The site on this Rhodococcus DUF3263 domain-containing protein posed a mixed chemical problem. Its tryptophans, proline and methionine offered nonpolar surface to bury, while a threonine, a tyrosine and an arginine carried polar groups that need partners when shielded from water. Nothing here was measured: the structures and all effects on binding are predictions.

Target sequence: MSPHRNATRTGVRRYPRRPRKPTESQIMVDFASMWQPWGGAPDDDILVRFGLPEHAFYKRLANILIRGRARLTPYRARALGELCEQKLSISAHP

Starting minibinder, 65 residues: MTVVERYNRRFERFLAGLRRDPGNPEGPPQFWAFILDFTAASDDPAEAARVTDEYAQRAAAVLRE

Modelled complex:
Amino acid sequence: MSPHRNATRTGVRRYPRRPRKPTESQIMVDFASMWQPWGGAPDDDILVRFGLPEHAFYKRLANILIRGRARLTPYRARALGELCEQKLSISAHP
Amino acid sequence: MTVVERYNRRFERFLAGLRRDPGNPEGPPQFWAFILDFTAASDDPAEAARVTDEYAQRAAAVLRE
């Protein structure tokens, strides 16, 4: 593991503050939504923010989407679902 | 000018910056800050959801250029 080499970003000032104490599920969905147009967050940013390897993050995110544990728009739900499928390599069918 | 019209014009400025530097690490947090600001300014949640979807689609399209 080498996330410690690139963990110079502490990101808090660059990310909008949360006005309330959102659930972890909502935090994960908001973070993923922020990065979705870029094809997903770098694995270093995921590790710094959540303490999770990239695969584990997307596994949890997929579960959040399936169980409906976060507030998000229909587009965001579709886009994040597709992103999870790509990152989890479930559709590896050339 | 409606809230949506005002934010559409601001979003054009965001897109112009994104085109100039697609690899800027400030892009994602700036995009999210814009979305939160727009959502807070809107008084029609269904409209805000539709417009937010459009903003995300447009950002993704610029990043594919």

From the binder's second helix, Pro28, Phe31 and Trp32 covered the target between Asp30 and Trp38. On the third helix, Ala60 and Leu63 met target Pro37, while Ala49, Asp53 and Gln57 faced the patch formed by target Thr73 and Tyr75. Each candidate was made from the best design so far, the incumbent, and compared with it.

## Candidate 1: L18V, F31Y, F34I

With L18V, F31Y and F34I, computed binding went up sharply. Binder Phe31 had rested against target Pro37 and Trp38, and the tyrosine kept both while also reaching Met34. Binder Leu18, in the first helix, had grazed Trp38, whereas valine made no steady contact, nor did either residue at binder position 34. The tyrosine's wider reach was a plausible cause, but this candidate did not separate the swaps. All three were carried forward.

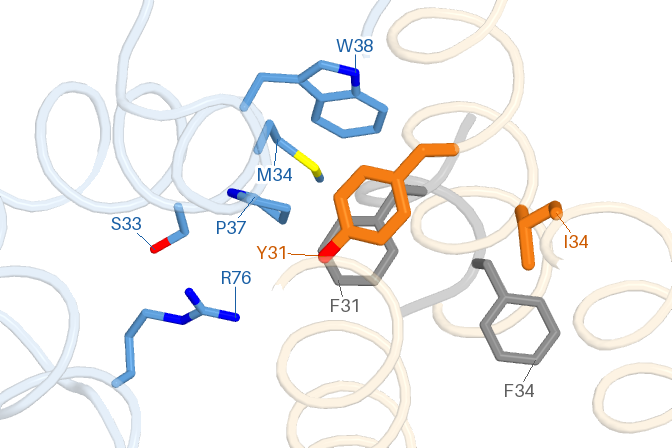
F31Y and F34I, old side chains gray and new ones orange, with target Met34, Pro37 and Trp38 among the residues in blue. Each close-up shows one of several predicted models, with close polar atoms joined by dashes; the text follows the consensus of the predictions, so the two can differ.

## Candidate 2: A59G

A59G scored above the incumbent and replaced it. Removing this methyl group from the third helix left only a faint touch on target Pro37, but binder Thr52 gained a hydrogen bond to target Arg76, and binder Asp53 a salt bridge to it. The smaller residue may have let the helix settle differently.

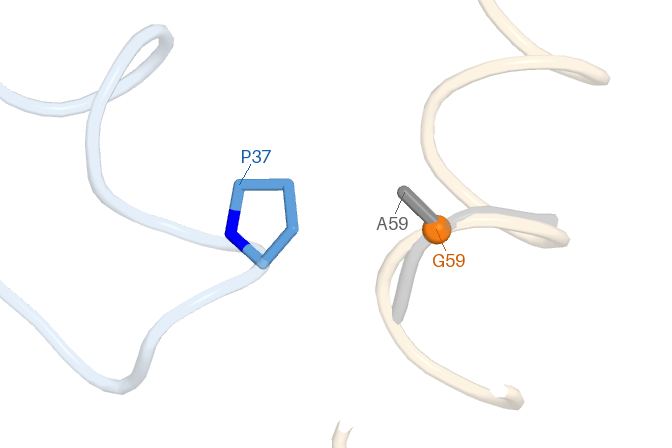
A59G beside target Pro37.

## Candidate 3: P22Y, G27L, D53S

Together, P22Y, G27L and D53S were predicted to be very harmful, leaving no reliable model of the complex. The binder's loop residue Pro22 and helical Gly27 had only brushed target Trp38. Asp53 had hydrogen-bonded to target Thr73, leaned on Tyr75 and paired with Arg76. Neutral serine cannot form that salt bridge, although the two bulkier replacements could also have contributed.

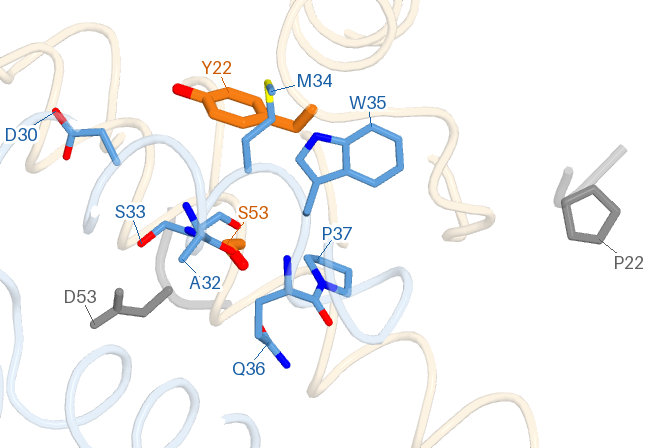
D53S and P22Y laid onto the earlier pose, with target Asp30 and Ala32 through Pro37.

## Candidate 4: T52M, G59F

T52M with G59F scored far below the incumbent, and the binder could not be placed with confidence. Methionine lacks the hydroxyl that suited Thr52 to bonding with target Arg76, and phenylalanine may have been too large beside target Pro37. Either could explain the drop.

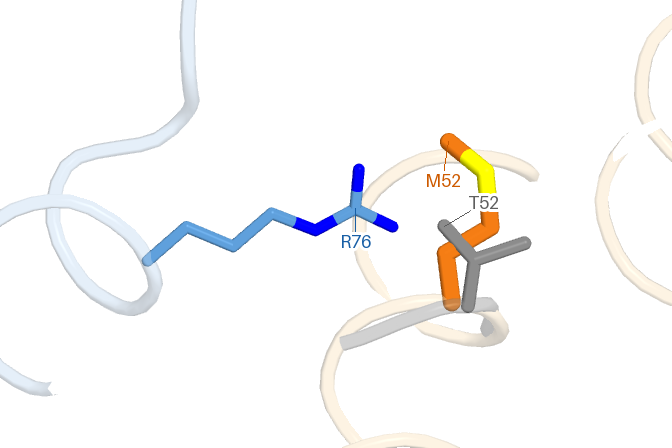
T52M overlaid on the earlier pose, near target Arg76.

## Candidate 5: A56I

Computed binding went down steeply with A56I. Binder Ala56 had lightly touched target Pro37 and Tyr75 from the third helix, and with isoleucine no dependable binding mode emerged. A larger, branched side chain probably did not fit where the helix ran so close to the target.

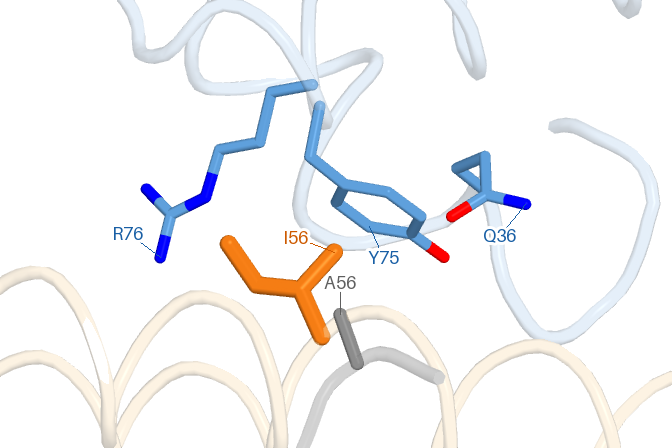
A56I on the earlier pose, among target Gln36, Tyr75 and Arg76.

## Candidate 6: I35T, D53L

The pair I35T and D53L was predicted to be strongly harmful, and the binder's position became uncertain. Binder Ile35 had only skimmed target Arg76. Leucine resembles aspartate in shape but can neither hydrogen-bond to target Thr73 nor pair with Arg76, making D53L the likelier, though unproven, cause.

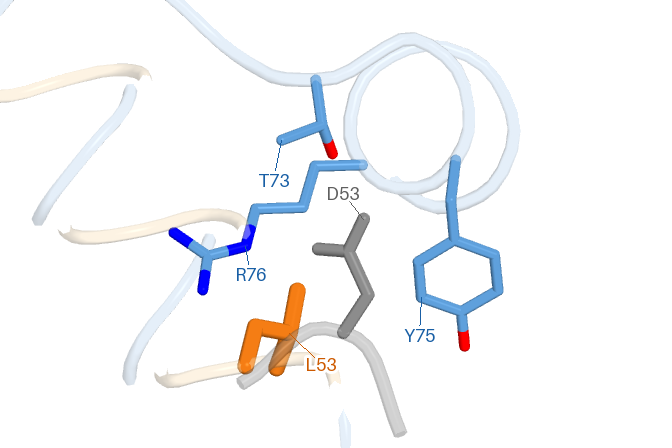
D53L on the earlier pose, facing target Thr73, Tyr75 and Arg76.

## Candidate 7: Y31F

Y31F scored far below the incumbent. Binder Tyr31 had lain across target Met34, Pro37 and Trp38, and removing just its hydroxyl left no trustworthy complex. The hydroxyl seemed to matter in this sequence, though the contacts showed no hydrogen bond to explain why.

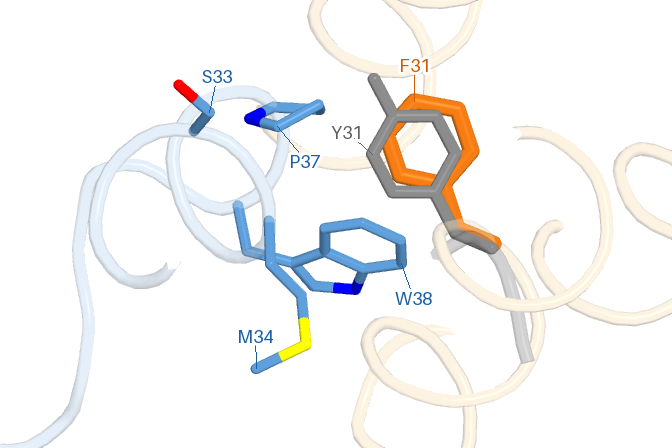
Y31F placed on the earlier pose, with target Ser33, Met34, Pro37 and Trp38.

## Candidate 8: D53G

D53G sent computed binding far down, with no convincing placement of the binder. Glycine removed the whole side chain that had engaged target Thr73, Tyr75 and Arg76. This single swap pointed to Asp53 as an anchor, although glycine may also have loosened the helix.

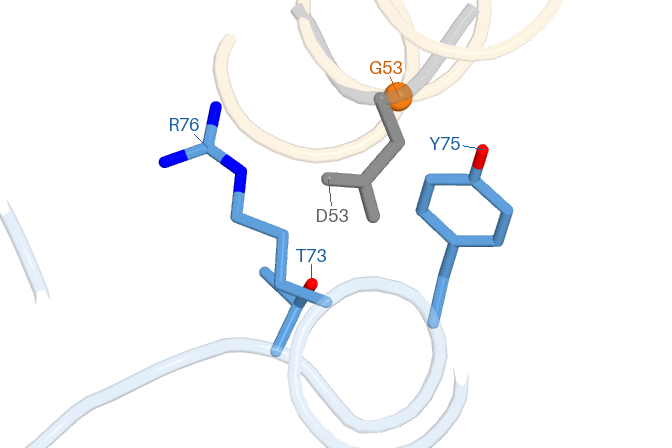
D53G overlaid on the earlier pose, beside target Thr73, Tyr75 and Arg76.

## Candidate 9: W32R, D53H, A60S

Combining W32R, D53H and A60S was predicted to be very harmful, and the complex was left unresolved. The binder lost the broad ring that had covered target Asp30, Ser33 and Met34, along with the negative charge facing Arg76, and gained a polar group where alanine had met Pro37. Their separate costs could not be told apart.

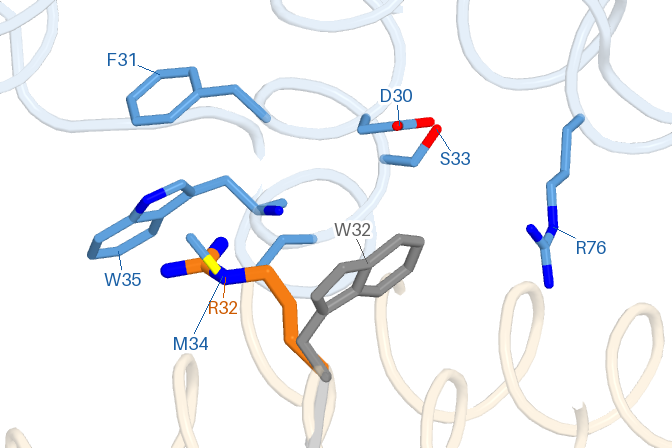
W32R on the earlier pose, with target residues including Asp30, Ser33, Met34 and Arg76.

## Candidate 10: L63M

With L63M, the candidate scored far below the incumbent. Binder Leu63 had nestled against target Pro37 and Trp38, but methionine gave no reliable fit. Both are nonpolar, so leucine's branched, less flexible shape was presumably what suited this surface.

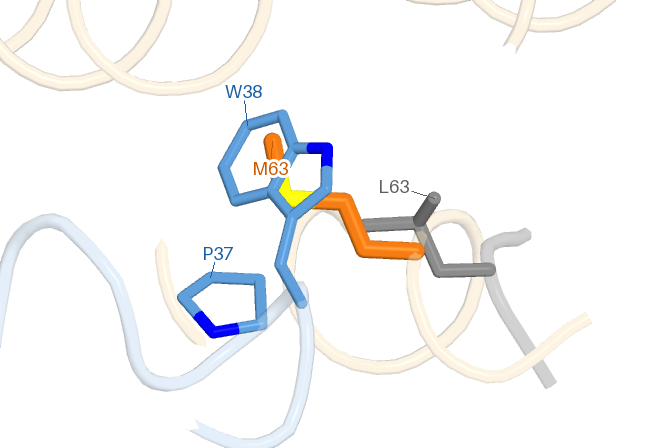
L63M laid onto the earlier pose, next to target Pro37 and Trp38.

## Candidate 11: V18L, Y31F, A60E

Computed binding went down heavily with V18L, Y31F and A60E, and no credible arrangement remained. Binder Val18 had made no lasting contact, and glutamate put a charge where Ala60 had met the nonpolar ring of target Pro37. Y31F alone had already caused a large drop in this incumbent, so the other swaps could not be judged.

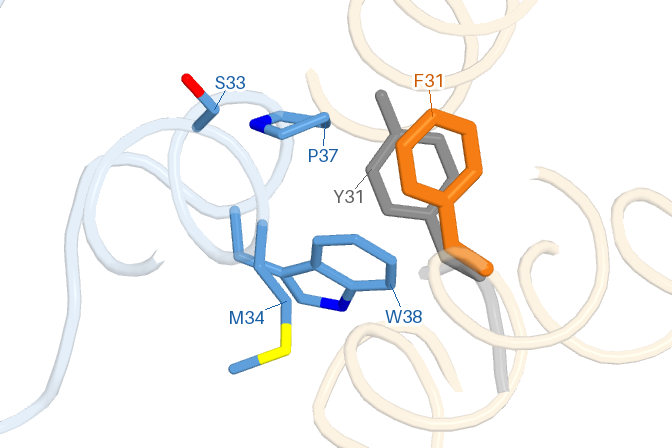
Y31F on the earlier pose, near target Ser33, Met34, Pro37 and Trp38.

## Candidate 12: Y31W

Y31W was predicted to be highly harmful, leaving the binding geometry in doubt. Tryptophan kept the position aromatic, but its fused rings may have been too wide for the space tyrosine had filled against target Met34, Pro37 and Trp38.

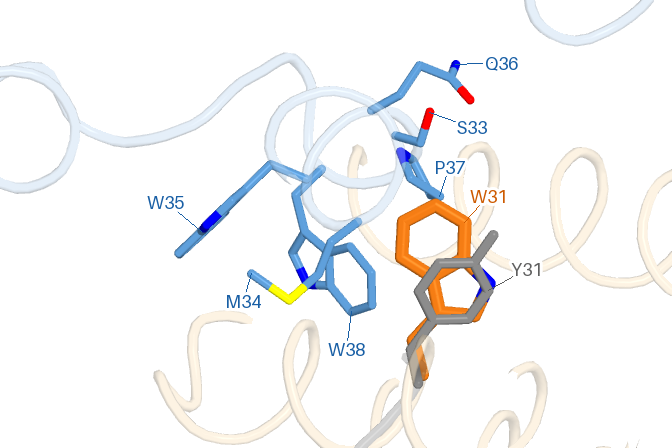
Y31W overlaid on the earlier pose, with target Ser33 through Trp38.

## Candidate 13: P29R, G59A

With P29R and G59A, computed binding went up, and both swaps were kept. Binder Ala59 restored close contact with target Pro37, and binder Trp32 now reached target Arg76. Arg29, like the proline before it, only grazed target Met34, so it may have acted by altering the start of the second helix. Since glycine had earlier beaten alanine at position 59, the gain could not simply be assigned to the restored methyl.

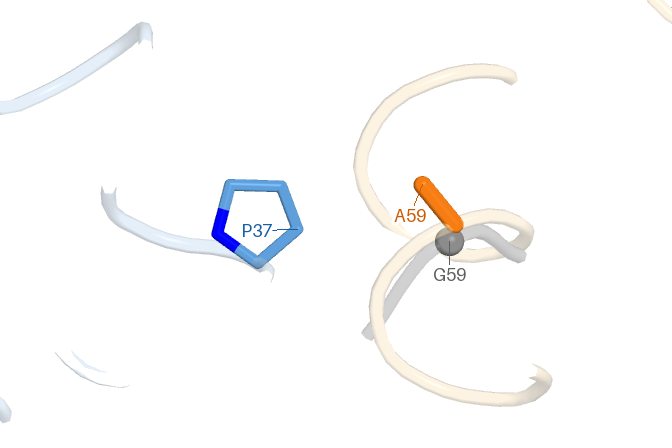
G59A beside target Pro37.

## Candidate 14: Y31V

Y31V scored far below the new incumbent and yielded no dependable complex. Valine was probably too short to span target Met34, Pro37 and Trp38 as the ring had, and its branching near the backbone suits helices poorly.

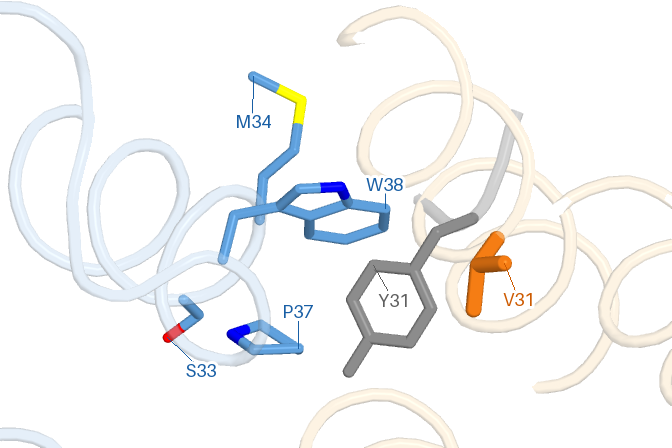
Y31V on the earlier pose, with target Ser33, Met34, Pro37 and Trp38.

## Candidate 15: R29S

R29S was predicted to be harmful. Serine brushed target Met34 just as arginine had, yet target Arg76 lost its contact with binder Trp32 and its hydrogen bond to Thr52. This suggested an indirect role for Arg29, which its own contacts did not explain.

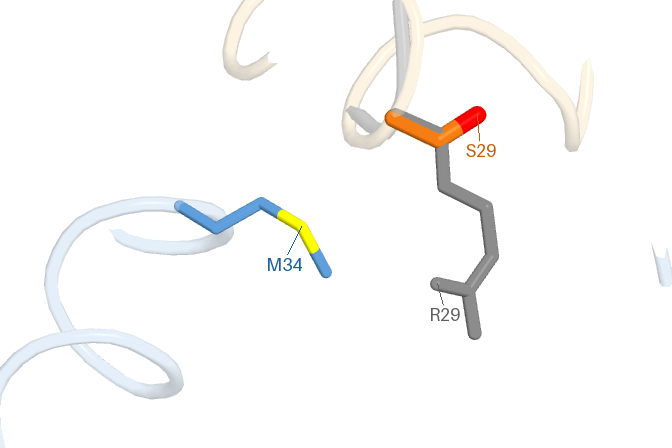
R29S near target Met34, with the old binder laid onto the new pose.

## Candidate 16: D53T

Computed binding went down sharply with D53T. The binder shifted, and threonine merely skimmed target Val48 instead of engaging Thr73, Tyr75 and Arg76. Binder Trp32, Thr52 and Gln57 also parted from target Asp30, Arg76 and Tyr75, respectively. The aspartate's charged group had apparently helped hold the wider interface in register.

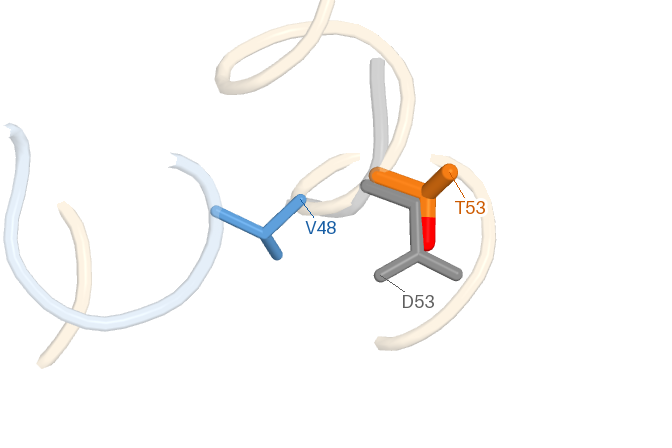
D53T near target Val48, with the old binder superposed on the new pose.

## Candidate 17: Y31F

Made on this incumbent, Y31F was predicted to be harmless, scoring about level, and was not adopted. Phenylalanine kept the contacts with target Met34, Pro37 and Trp38, though binder Trp32 and Thr52 lost hold of target Arg76. The contrast with candidate 7 suggested that the hydroxyl mattered less once Arg29 and Ala59 were present.

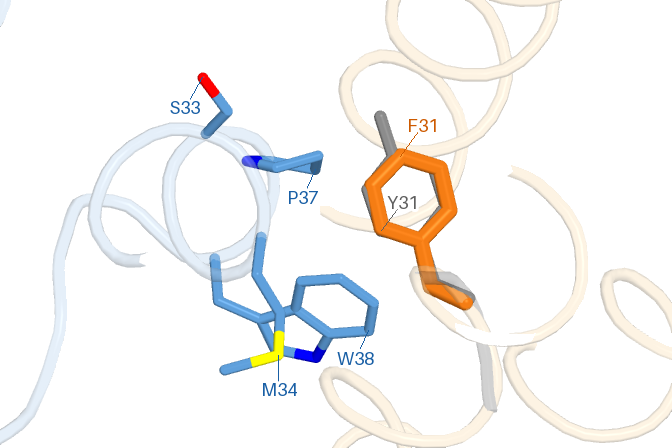
Y31F with target Ser33, Met34, Pro37 and Trp38.

## The best design

Candidate 13 was the best overall, scoring far above the start with a confidently predicted interface. It carried L18V, P29R, F31Y and F34I, position 59 having returned to alanine.

Final sequence: MTVVERYNRRFERFLAGVRRDPGNPEGPRQYWAIILDFTAASDDPAEAARVTDEYAQRAAAVLRE

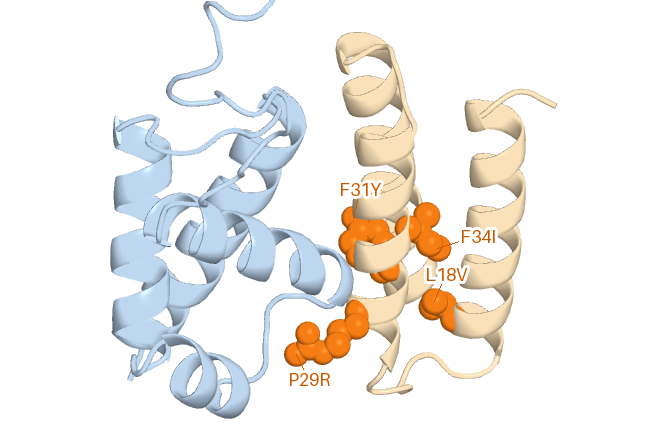
The final complex, target pale blue and binder pale orange, with side chains that differ from the start as orange spheres.

## What the predictions favored

Around target Pro37 and Trp38, the predictions favored a closely fitted, largely nonpolar cover from binder Phe14, Pro28, Tyr31, Ala59, Ala60 and Leu63. Position 31 called for a single aromatic ring, with tyrosine more dependable than phenylalanine, and position 63 for leucine over methionine. Binder Trp32 spanned target Asp30, Ser33, Met34 and Arg76, though it was never changed alone.

At target Thr73, Tyr75 and Arg76, they favored aspartate at binder position 53, supported by Thr52 and Gln57. They also preferred arginine over serine at position 29. The changes to avoid were replacing Asp53, putting valine or tryptophan at 31, and adding bulk at 56 or, less certainly, at 59.